Variants of a minibinder against proteasome assembly chaperone 3

The target is proteasome assembly chaperone 3 from Neognathae.

Target sequence: MAASPIVPSKRREEAVRGVRTEVVCTAFSNSILVVVTQYGKMGTLVYVDPDTVGDNIGRPSLSTKVLLGKDEPLVHVCAKNLVAFVSQEAGNKPVLLAMALKDKTMEGIQALREVIRSCQVW

Starting binder sequence: SFLNMDFSDPSEEYAQALHYFLFGDPEEWTKEEKKLVKEYKKEFKKAGKDKKKRQKVFKKFLKKMLKLAKKYGAPVSPEAEKLIKEQ

Predicted starting complex, target first:
């Protein structure tokens, strides 16, 4: 049998809309880690769960839980918009998202998704 | 629940990425933050290719990292509190 796979991980650092940005994606057996930082000494750690109980037919509901950082509605919205596609493409795996965003606009989130895709390890 | 997340094959880069995210640029890390990362690297190396030992080392690192972030005033959810207290 083939040797156990090394945990796949990709890192990218670039300026996104003028903001220094670092993204790291790491694929574990049953989960994906996504790290997005645009500055800050403290970020927000969010657990993104593809919840299938109760409303999973054709339209899975993502739940988000703030594990570390201030629990605000915008954090949940940003987290879902950043990594819903990651969870879906990885086969409904949960995503552990560590994010420290400067630009939380729709345009900023869209640009960050492109950087996350360039770090695809799923 | 994230308490059941599989950390079976954590890499050194994964632990550094989490620490960097929580505490910022490595050049700005405090003594405590640098010590935590150094301790993890040492223990991860000692674990070699033993998957179970690597899992324990990573879980211990995550607990300590969260404890340190909480000490710095970061709010912590009940789920993260359970992980911090798990011993």
């Amino acid at each position: 049998m083939a040797a156990s796979p090394i945990v796949p991980s990709k890192r990218r650092e670039e300026a996104v809309r003028g903001v220094r940005t670092e993204v790291v994606c790491t694929a574990f057996s049953n989960s994906i880690l996504v790290v997005v930082t645009q500055y800050g000494k403290m970020g927000t750690l969010v657990y993104v769960d593809p919840d299938t109980v109760g409303d999973n037919i054709g339209r899975p509901s993502l739940s988000t839980k703030v594990l570390l950082g201030k629990d605000e509605p915008l954090v949940h919205v940003c987290a879902k918009n950043l990594v819903a596609f990651v969870s879906q493409e990885a086969g409904n795996k949960p995503v552990l998202l560590a994010m420290a965003l400067k630009d939380k606009t729709m345009e900023g989130i869209q640009a960050l998704r492109e950087v996350i895709r360039s770090c695809q390890v799923w | 629940s994230f308490l059941n997340m599989d950390f079976s094959d954590p890499s050194e880069e994964y632990a550094q990425a989490l620490h960097y995210f929580l505490f910022g640029d490595p050049e700005e890390w405090t003594k405590e933050e640098k010590k935590l990362v150094k301790e993890y690297k040492k223990e991860f190396k000692k674990a070699g290719k033993d998957k179970k030992k690597r899992q324990k080392v990573f879980k211990k690192f995550l607990k300590k990292m969260l404890k340190l972030a909480k000490k710095y005033g970061a709010p912590v959810s009940p789920e993260a509190e359970k992980l911090i207290k798990e011993q």

Every structure and every change in binding described here is computed, not measured.

Step 1 is P10I, in a binder loop. The starting design cannot be placed reliably on the target, so Pro10 has no assignable contacts. The change is predicted to stabilize the complex greatly and is carried forward. Ile10 only grazes target Leu33, which hardly explains so large a gain; removing proline's backbone constraint may let the loop fit better.

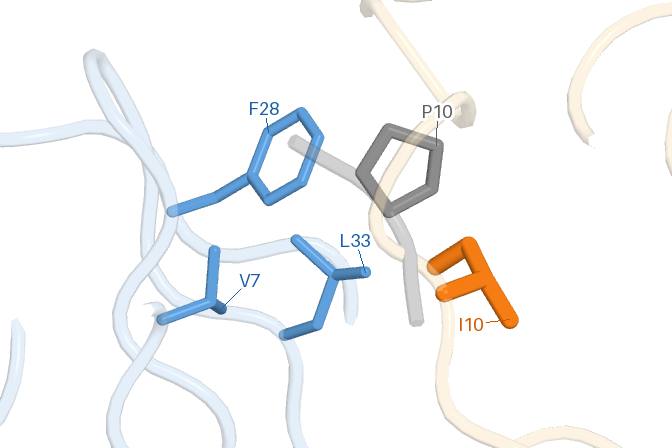
P10I near target Val7, Phe28 and Leu33, with the old side chain in gray, the new one in orange and target residues in blue. Each close-up shows one of several predicted models, with close polar atoms joined by dashes; the text counts only contacts that most of the models share.

Step 2 is L22F, in binder helix 1, where Leu22 makes a backbone hydrogen bond with target Met42. The variant is expected to bind much less strongly than the best design so far and is dropped. Phe22 reaches target Leu68, but the backbone bond goes, as does the one from binder Phe21 to target Gly43. In this background, the larger ring may displace the helix end.

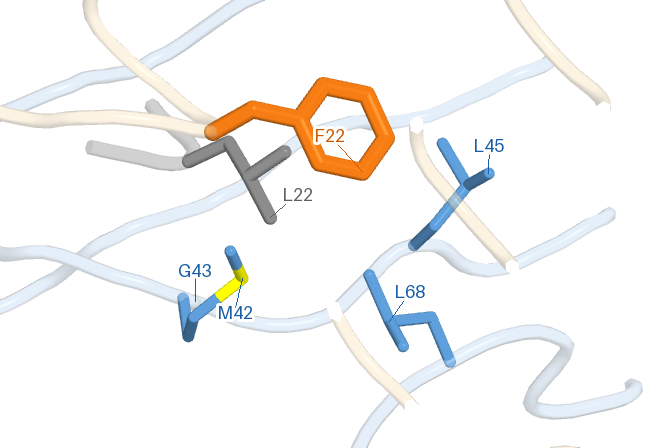
L22F beside target Met42, Gly43, Leu45 and Leu68.

Step 3 is A69M/S77I. Ala69, in binder helix 3, rests against target Leu68, while the loop residue Ser77 contacts target Leu67 and hydrogen-bonds to its backbone. Affinity is estimated to be far lower than that of the best design so far, and neither change is kept. The binder no longer has a dependable placement. Crowding or lost hydrogen bonding could be responsible, but the two changes cannot be separated.

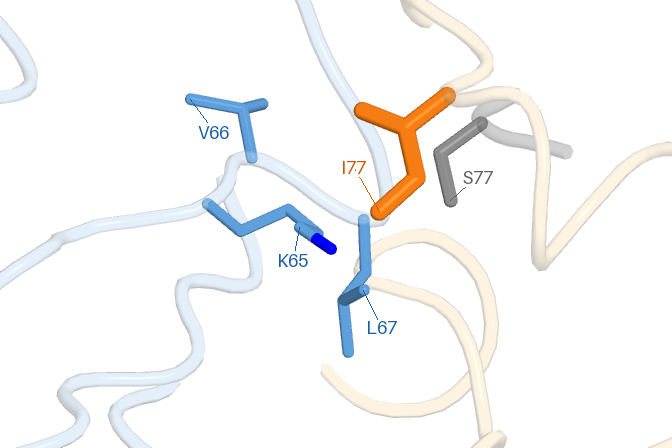
S77I, with the variant overlaid on the earlier design's pose, near target Lys65, Val66 and Leu67.

Step 4 is G24M, at a binder loop glycine that brushes target Tyr39, Gly40 and Lys41. By prediction, the variant may well bind far less tightly, so glycine stays. No reliable arrangement of the complex emerges. The loop may need glycine's backbone freedom or lack room for a side chain.

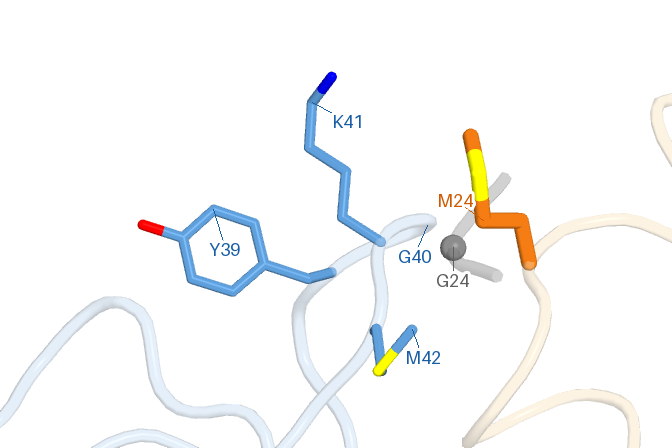
G24M alongside target Tyr39, Gly40, Lys41 and Met42.

Step 5 is Y14N, in binder helix 1, where Tyr14 lies against target Val24, Leu33 and Val35. The change stabilizes the modelled complex and joins P10I in the best design so far. Asn14 hydrogen-bonds to target Ser9 and Thr26, while binder Phe7 gains contact with target Leu96 and binder Asp25 forms a salt bridge with target Arg20. A smaller residue probably lets the helix sit more comfortably on the target's strands.

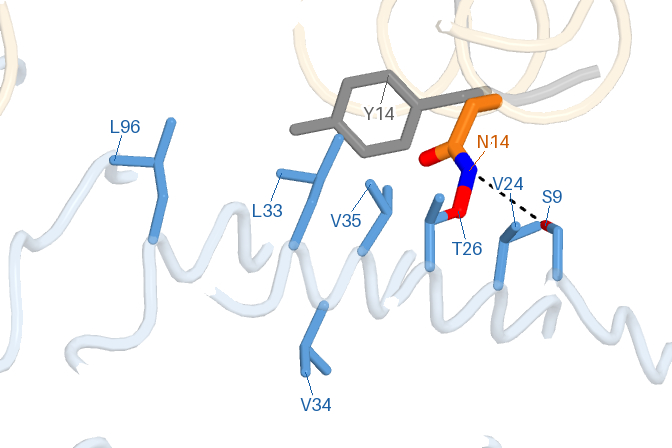
Y14N among target Ser9, Val24, Thr26, Leu33 and Val35.

Step 6 is A17Q, a turn further along the helix, where Ala17 sits against target Val24 and Val35. The variant is predicted to bind much less strongly and is set aside. Gln17 holds only Val24, and binder Tyr20 loses target Glu22 and Tyr39. A long polar side chain seems ill suited to a nonpolar spot that a methyl group fills.

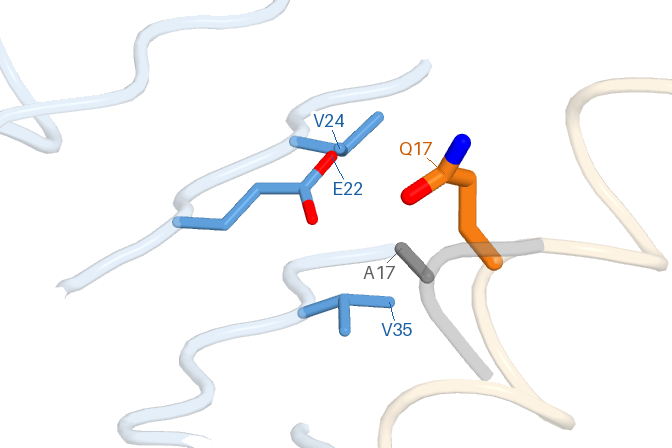
A17Q facing target Glu22, Val24 and Val35.

Step 7 is D6Y, in a binder loop where Asp6 only skims target Phe28. Estimated affinity is close to that of the best design so far, which keeps Asp6. Tyr6 spreads over target Phe28, Ser31, Ile32, Leu33, Tyr47 and Leu96, and hydrogen-bonds to the target backbone at Pro94 and Leu96. Losses may offset this, since binder Met5 leaves target Leu96 and binder Asn14 loses its bond to target Ser9.

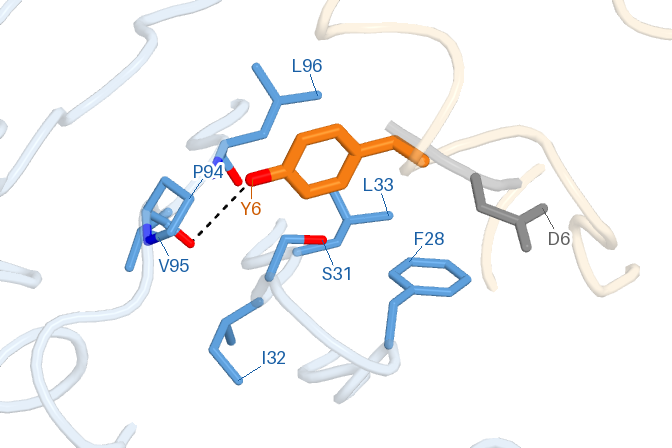
D6Y with target Phe28, Ser31, Leu33, Pro94 and Leu96.

Step 8 is L18M, in binder helix 1, where Leu18 contacts target Val35. The computation suggests that the variant may well bind about as tightly, and it is not adopted. Met18 meets the same valine, so one hydrophobic side chain apparently stands in for the other.

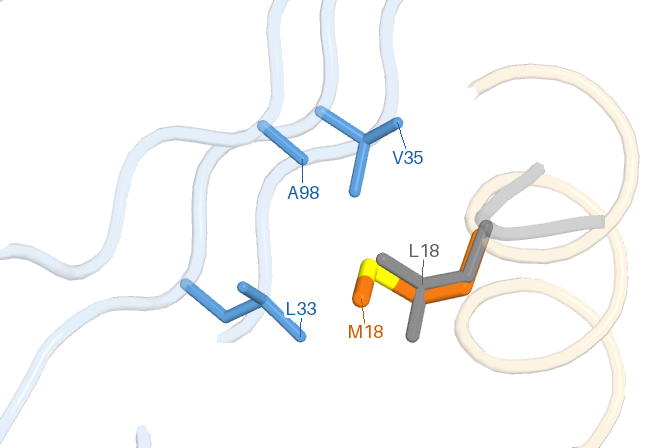
L18M near target Leu33, Val35 and Ala98.

Step 9 is Y20K, in the same helix, where Tyr20 leans on target Glu22 and Tyr39. The change is computed to stabilize the complex and is carried forward. Lys20 keeps the Tyr39 contact and forms a salt bridge with Glu22. That charge pairing probably outweighs repulsion from nearby target Arg11 and the loss of a salt bridge between binder Glu33 and target Lys41.

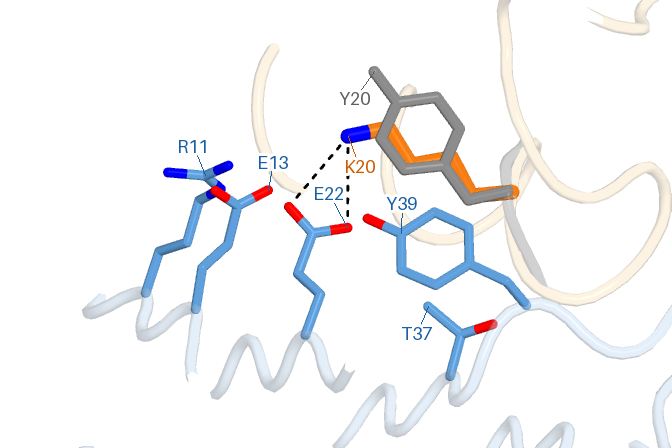
Y20K beside target Arg11, Glu22 and Tyr39.

Step 10 is N14A/L22F. Binder Asn14 now touches target Val24 and hydrogen-bonds to target Thr26, and binder Leu22 has its backbone bond with target Met42. The variant is expected to bind more strongly, and both changes are kept. Ala14 nestles against Thr26 and Phe22 against target Leu68, while backbone bonds form from binder Asp9 to target Val7 and from binder Phe21 to Met42. Given that L22F was unfavorable in step 2, a small residue at position 14 may let the helix accommodate the ring. This is not isolated, however, as position 20 also differs.

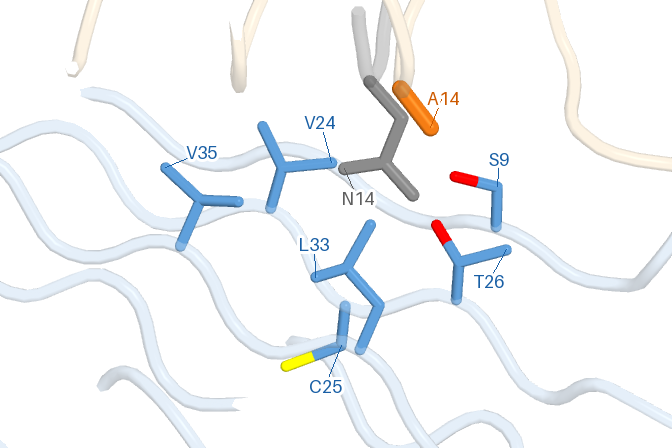
N14A among target Ser9, Val24, Thr26 and Leu33.

Step 11 is A14Y/E79D. Binder Ala14 touches target Thr26, and Glu79, in binder helix 4, forms a salt bridge with target Lys65 and lies along target Leu67. Affinity is estimated to be far lower, and the pair is dropped. Tyr14 contacts target Val24 instead, Asp79 keeps the salt bridge but not Leu67, and the backbone bond to target Val7 disappears. Bulk at position 14 is a plausible cause, in line with step 5, though the shorter acid may contribute.

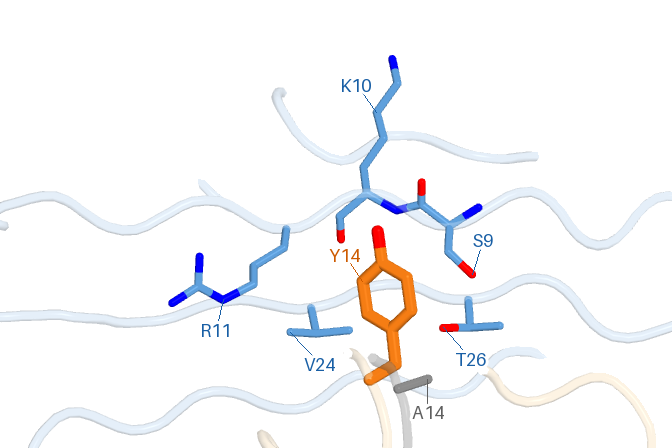
A14Y near target Ser9, Arg11, Val24 and Thr26.

Step 12 is A14S/F22L, at binder residues that rest on target Thr26 and Leu68, respectively. As modelled, the variant may well bind far less tightly, so neither change is kept. Ser14 hydrogen-bonds to target Ser9 and Thr26, and Leu22 regains its backbone bond with target Met42. However, binder Phe21 loses target Thr37, and neither it nor Leu22 reaches Leu68. The new hydrogen bonds apparently do not repay the lost packing.

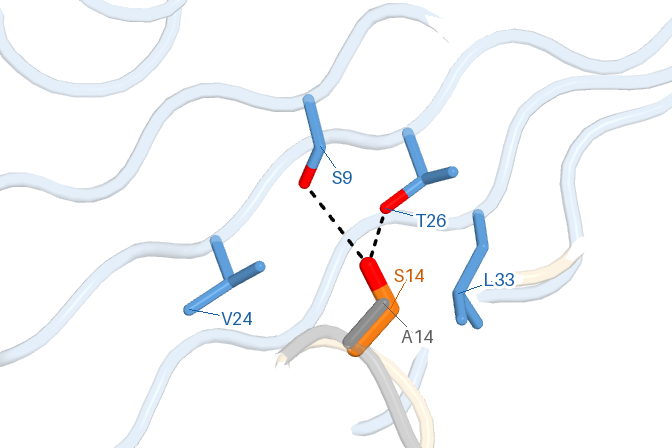
A14S with target Ser9, Val24, Thr26 and Leu33.

Step 13 is L18I. In the best design so far, binder Leu18 makes only glancing contact with target Val35 and Ala98. The change leaves the predicted stability of the complex about the same, and leucine stays. Ile18 settles against target Leu33, with gains and losses elsewhere. Together with step 8, this suggests tolerance for hydrophobic residues of similar size.

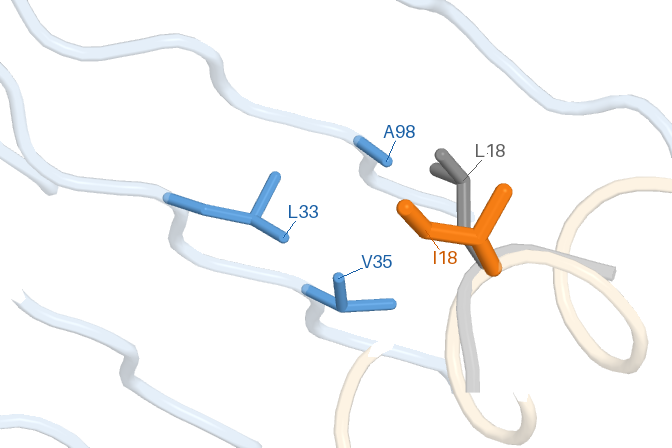
L18I facing target Leu33, Val35 and Ala98.

Step 14 is D9E, in a binder loop where Asp9 touches target Val7 and shares a backbone hydrogen bond with it. The variant is predicted to bind less strongly and is not kept. Glu9 retains the contact but not the bond, so the longer side chain may disturb the alignment of the backbones.

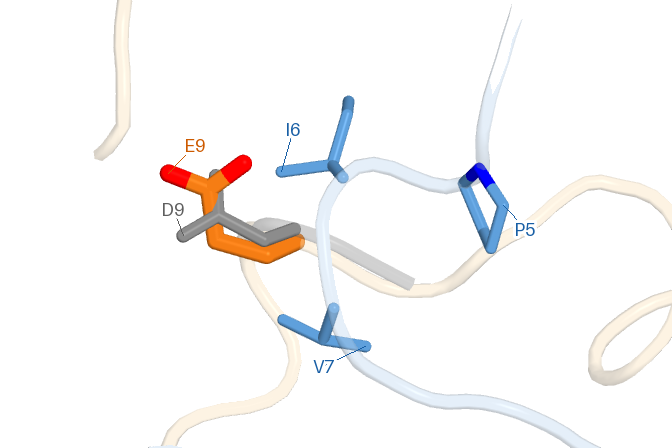
D9E alongside target Pro5, Ile6 and Val7.

Step 15 is S1W, at the binder's N terminus, where the backbone of Ser1 hydrogen-bonds to target Tyr47. Estimated affinity is far below that of the best design so far, and serine stays. Trp1 lies against target Tyr47 and Leu67, but the hydrogen bond is gone, as is the backbone bond to target Val7. Fitting the large ring may pull the N-terminal loop out of position.

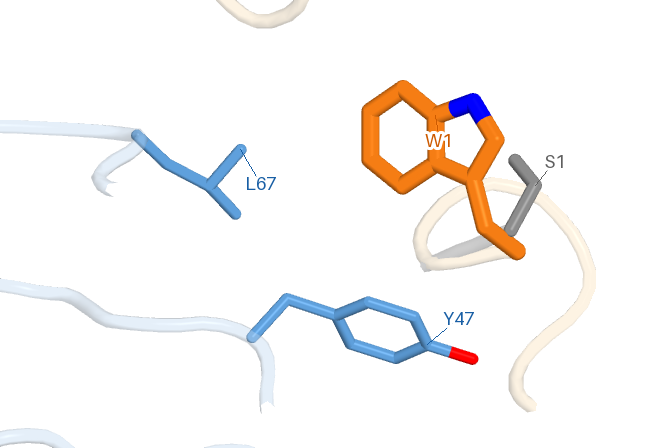
S1W beside target Tyr47 and Leu67.

Step 16 is M5Q, in the same loop, where Met5 tucks against target Ser31, Tyr47 and Leu96. By prediction, this change alone may well make binding far weaker, and it is dropped. Gln5 hydrogen-bonds to Ser31 but gives up Tyr47 and Leu96. An amide is probably a poor substitute for methionine on this largely nonpolar patch.

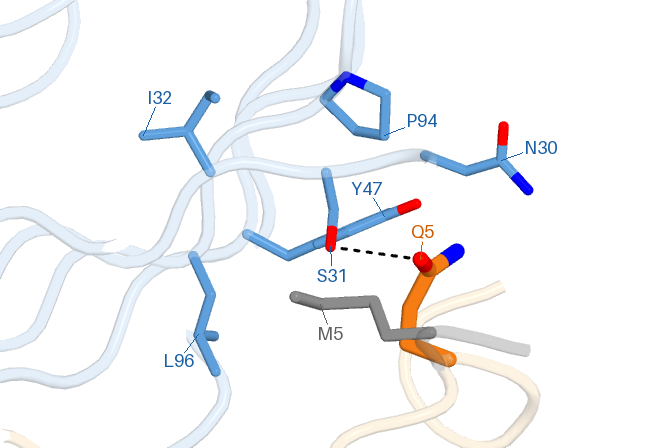
M5Q among target Ser31, Tyr47 and Leu96.

Step 17 is F21Y/R54L. Phe21, in binder helix 1, is surrounded by target Thr37, Met42 through Leu45, Leu68 and Ala98 through Ala100, whereas Arg54, in binder helix 3, just grazes target Pro5. The pair is predicted to destabilize the complex greatly and is not kept. Tyr21 hydrogen-bonds to the target backbone at Thr44 and Leu45 but loses packing against Thr37, Met42, Leu45 and Leu68. Leu54 has no persistent contact. The added hydroxyl may unseat the ring, although an effect of R54L cannot be excluded.

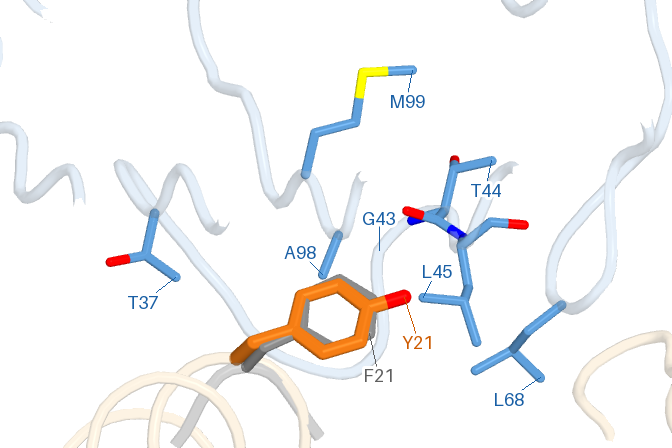
F21Y among target Thr37, Thr44, Leu45, Leu68 and Ala98.

The best design overall comes from step 10 and carries P10I/Y14A/Y20K/L22F relative to the start. It is predicted to bind far better than the starting design, with a confidently modelled interface.

Final binder sequence: SFLNMDFSDISEEAAQALHKFFFGDPEEWTKEEKKLVKEYKKEFKKAGKDKKKRQKVFKKFLKKMLKLAKKYGAPVSPEAEKLIKEQ

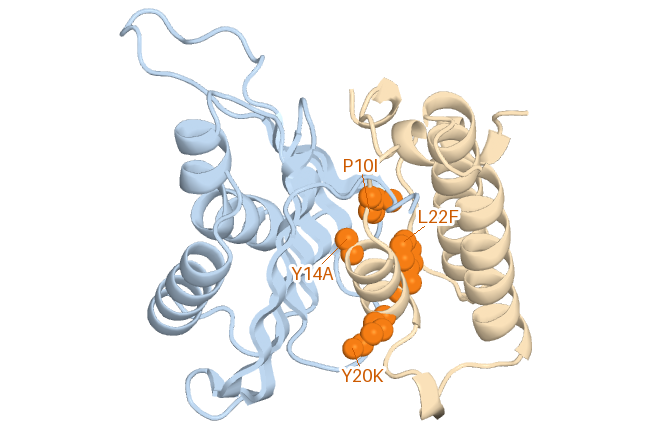
The whole final complex, with the target in pale blue, the binder in pale orange and side chains that differ from the start as orange spheres.

The predictions favor a binder that lays helix 1 closely on the target's strands, with Phe21 in the pocket lined by target Thr37, Leu45, Leu68 and Ala98. Along that helix they favor small residues at positions 14 and 17, a medium hydrophobic one at 18, and lysine at 20 opposite target Glu22. Binder Phe22 against target Leu68 is favored alongside binder Ala14 and Lys20, but not with tyrosines at those positions.

Around this core, the favored design has binder Met5, Phe7 and Ile10 covering the patch formed by target Phe28, Tyr47 and Leu96. Binder Asp9, Pro75 and Ser77 make backbone hydrogen bonds with target Val7, Gly69 and Leu67, respectively, and binder Glu79 pairs with target Lys65.

In the binder, the predictions argue against proline at 10, bulk at 1, 14, 17 or 24, a longer acid at 9 and a polar amide at 5. Larger residues at 69 and 77 and tyrosine at 21 are also suspect, though tried only in paired changes. Overall, they favor preserving snug nonpolar packing and backbone pairing over adding side-chain hydrogen bonds at their expense.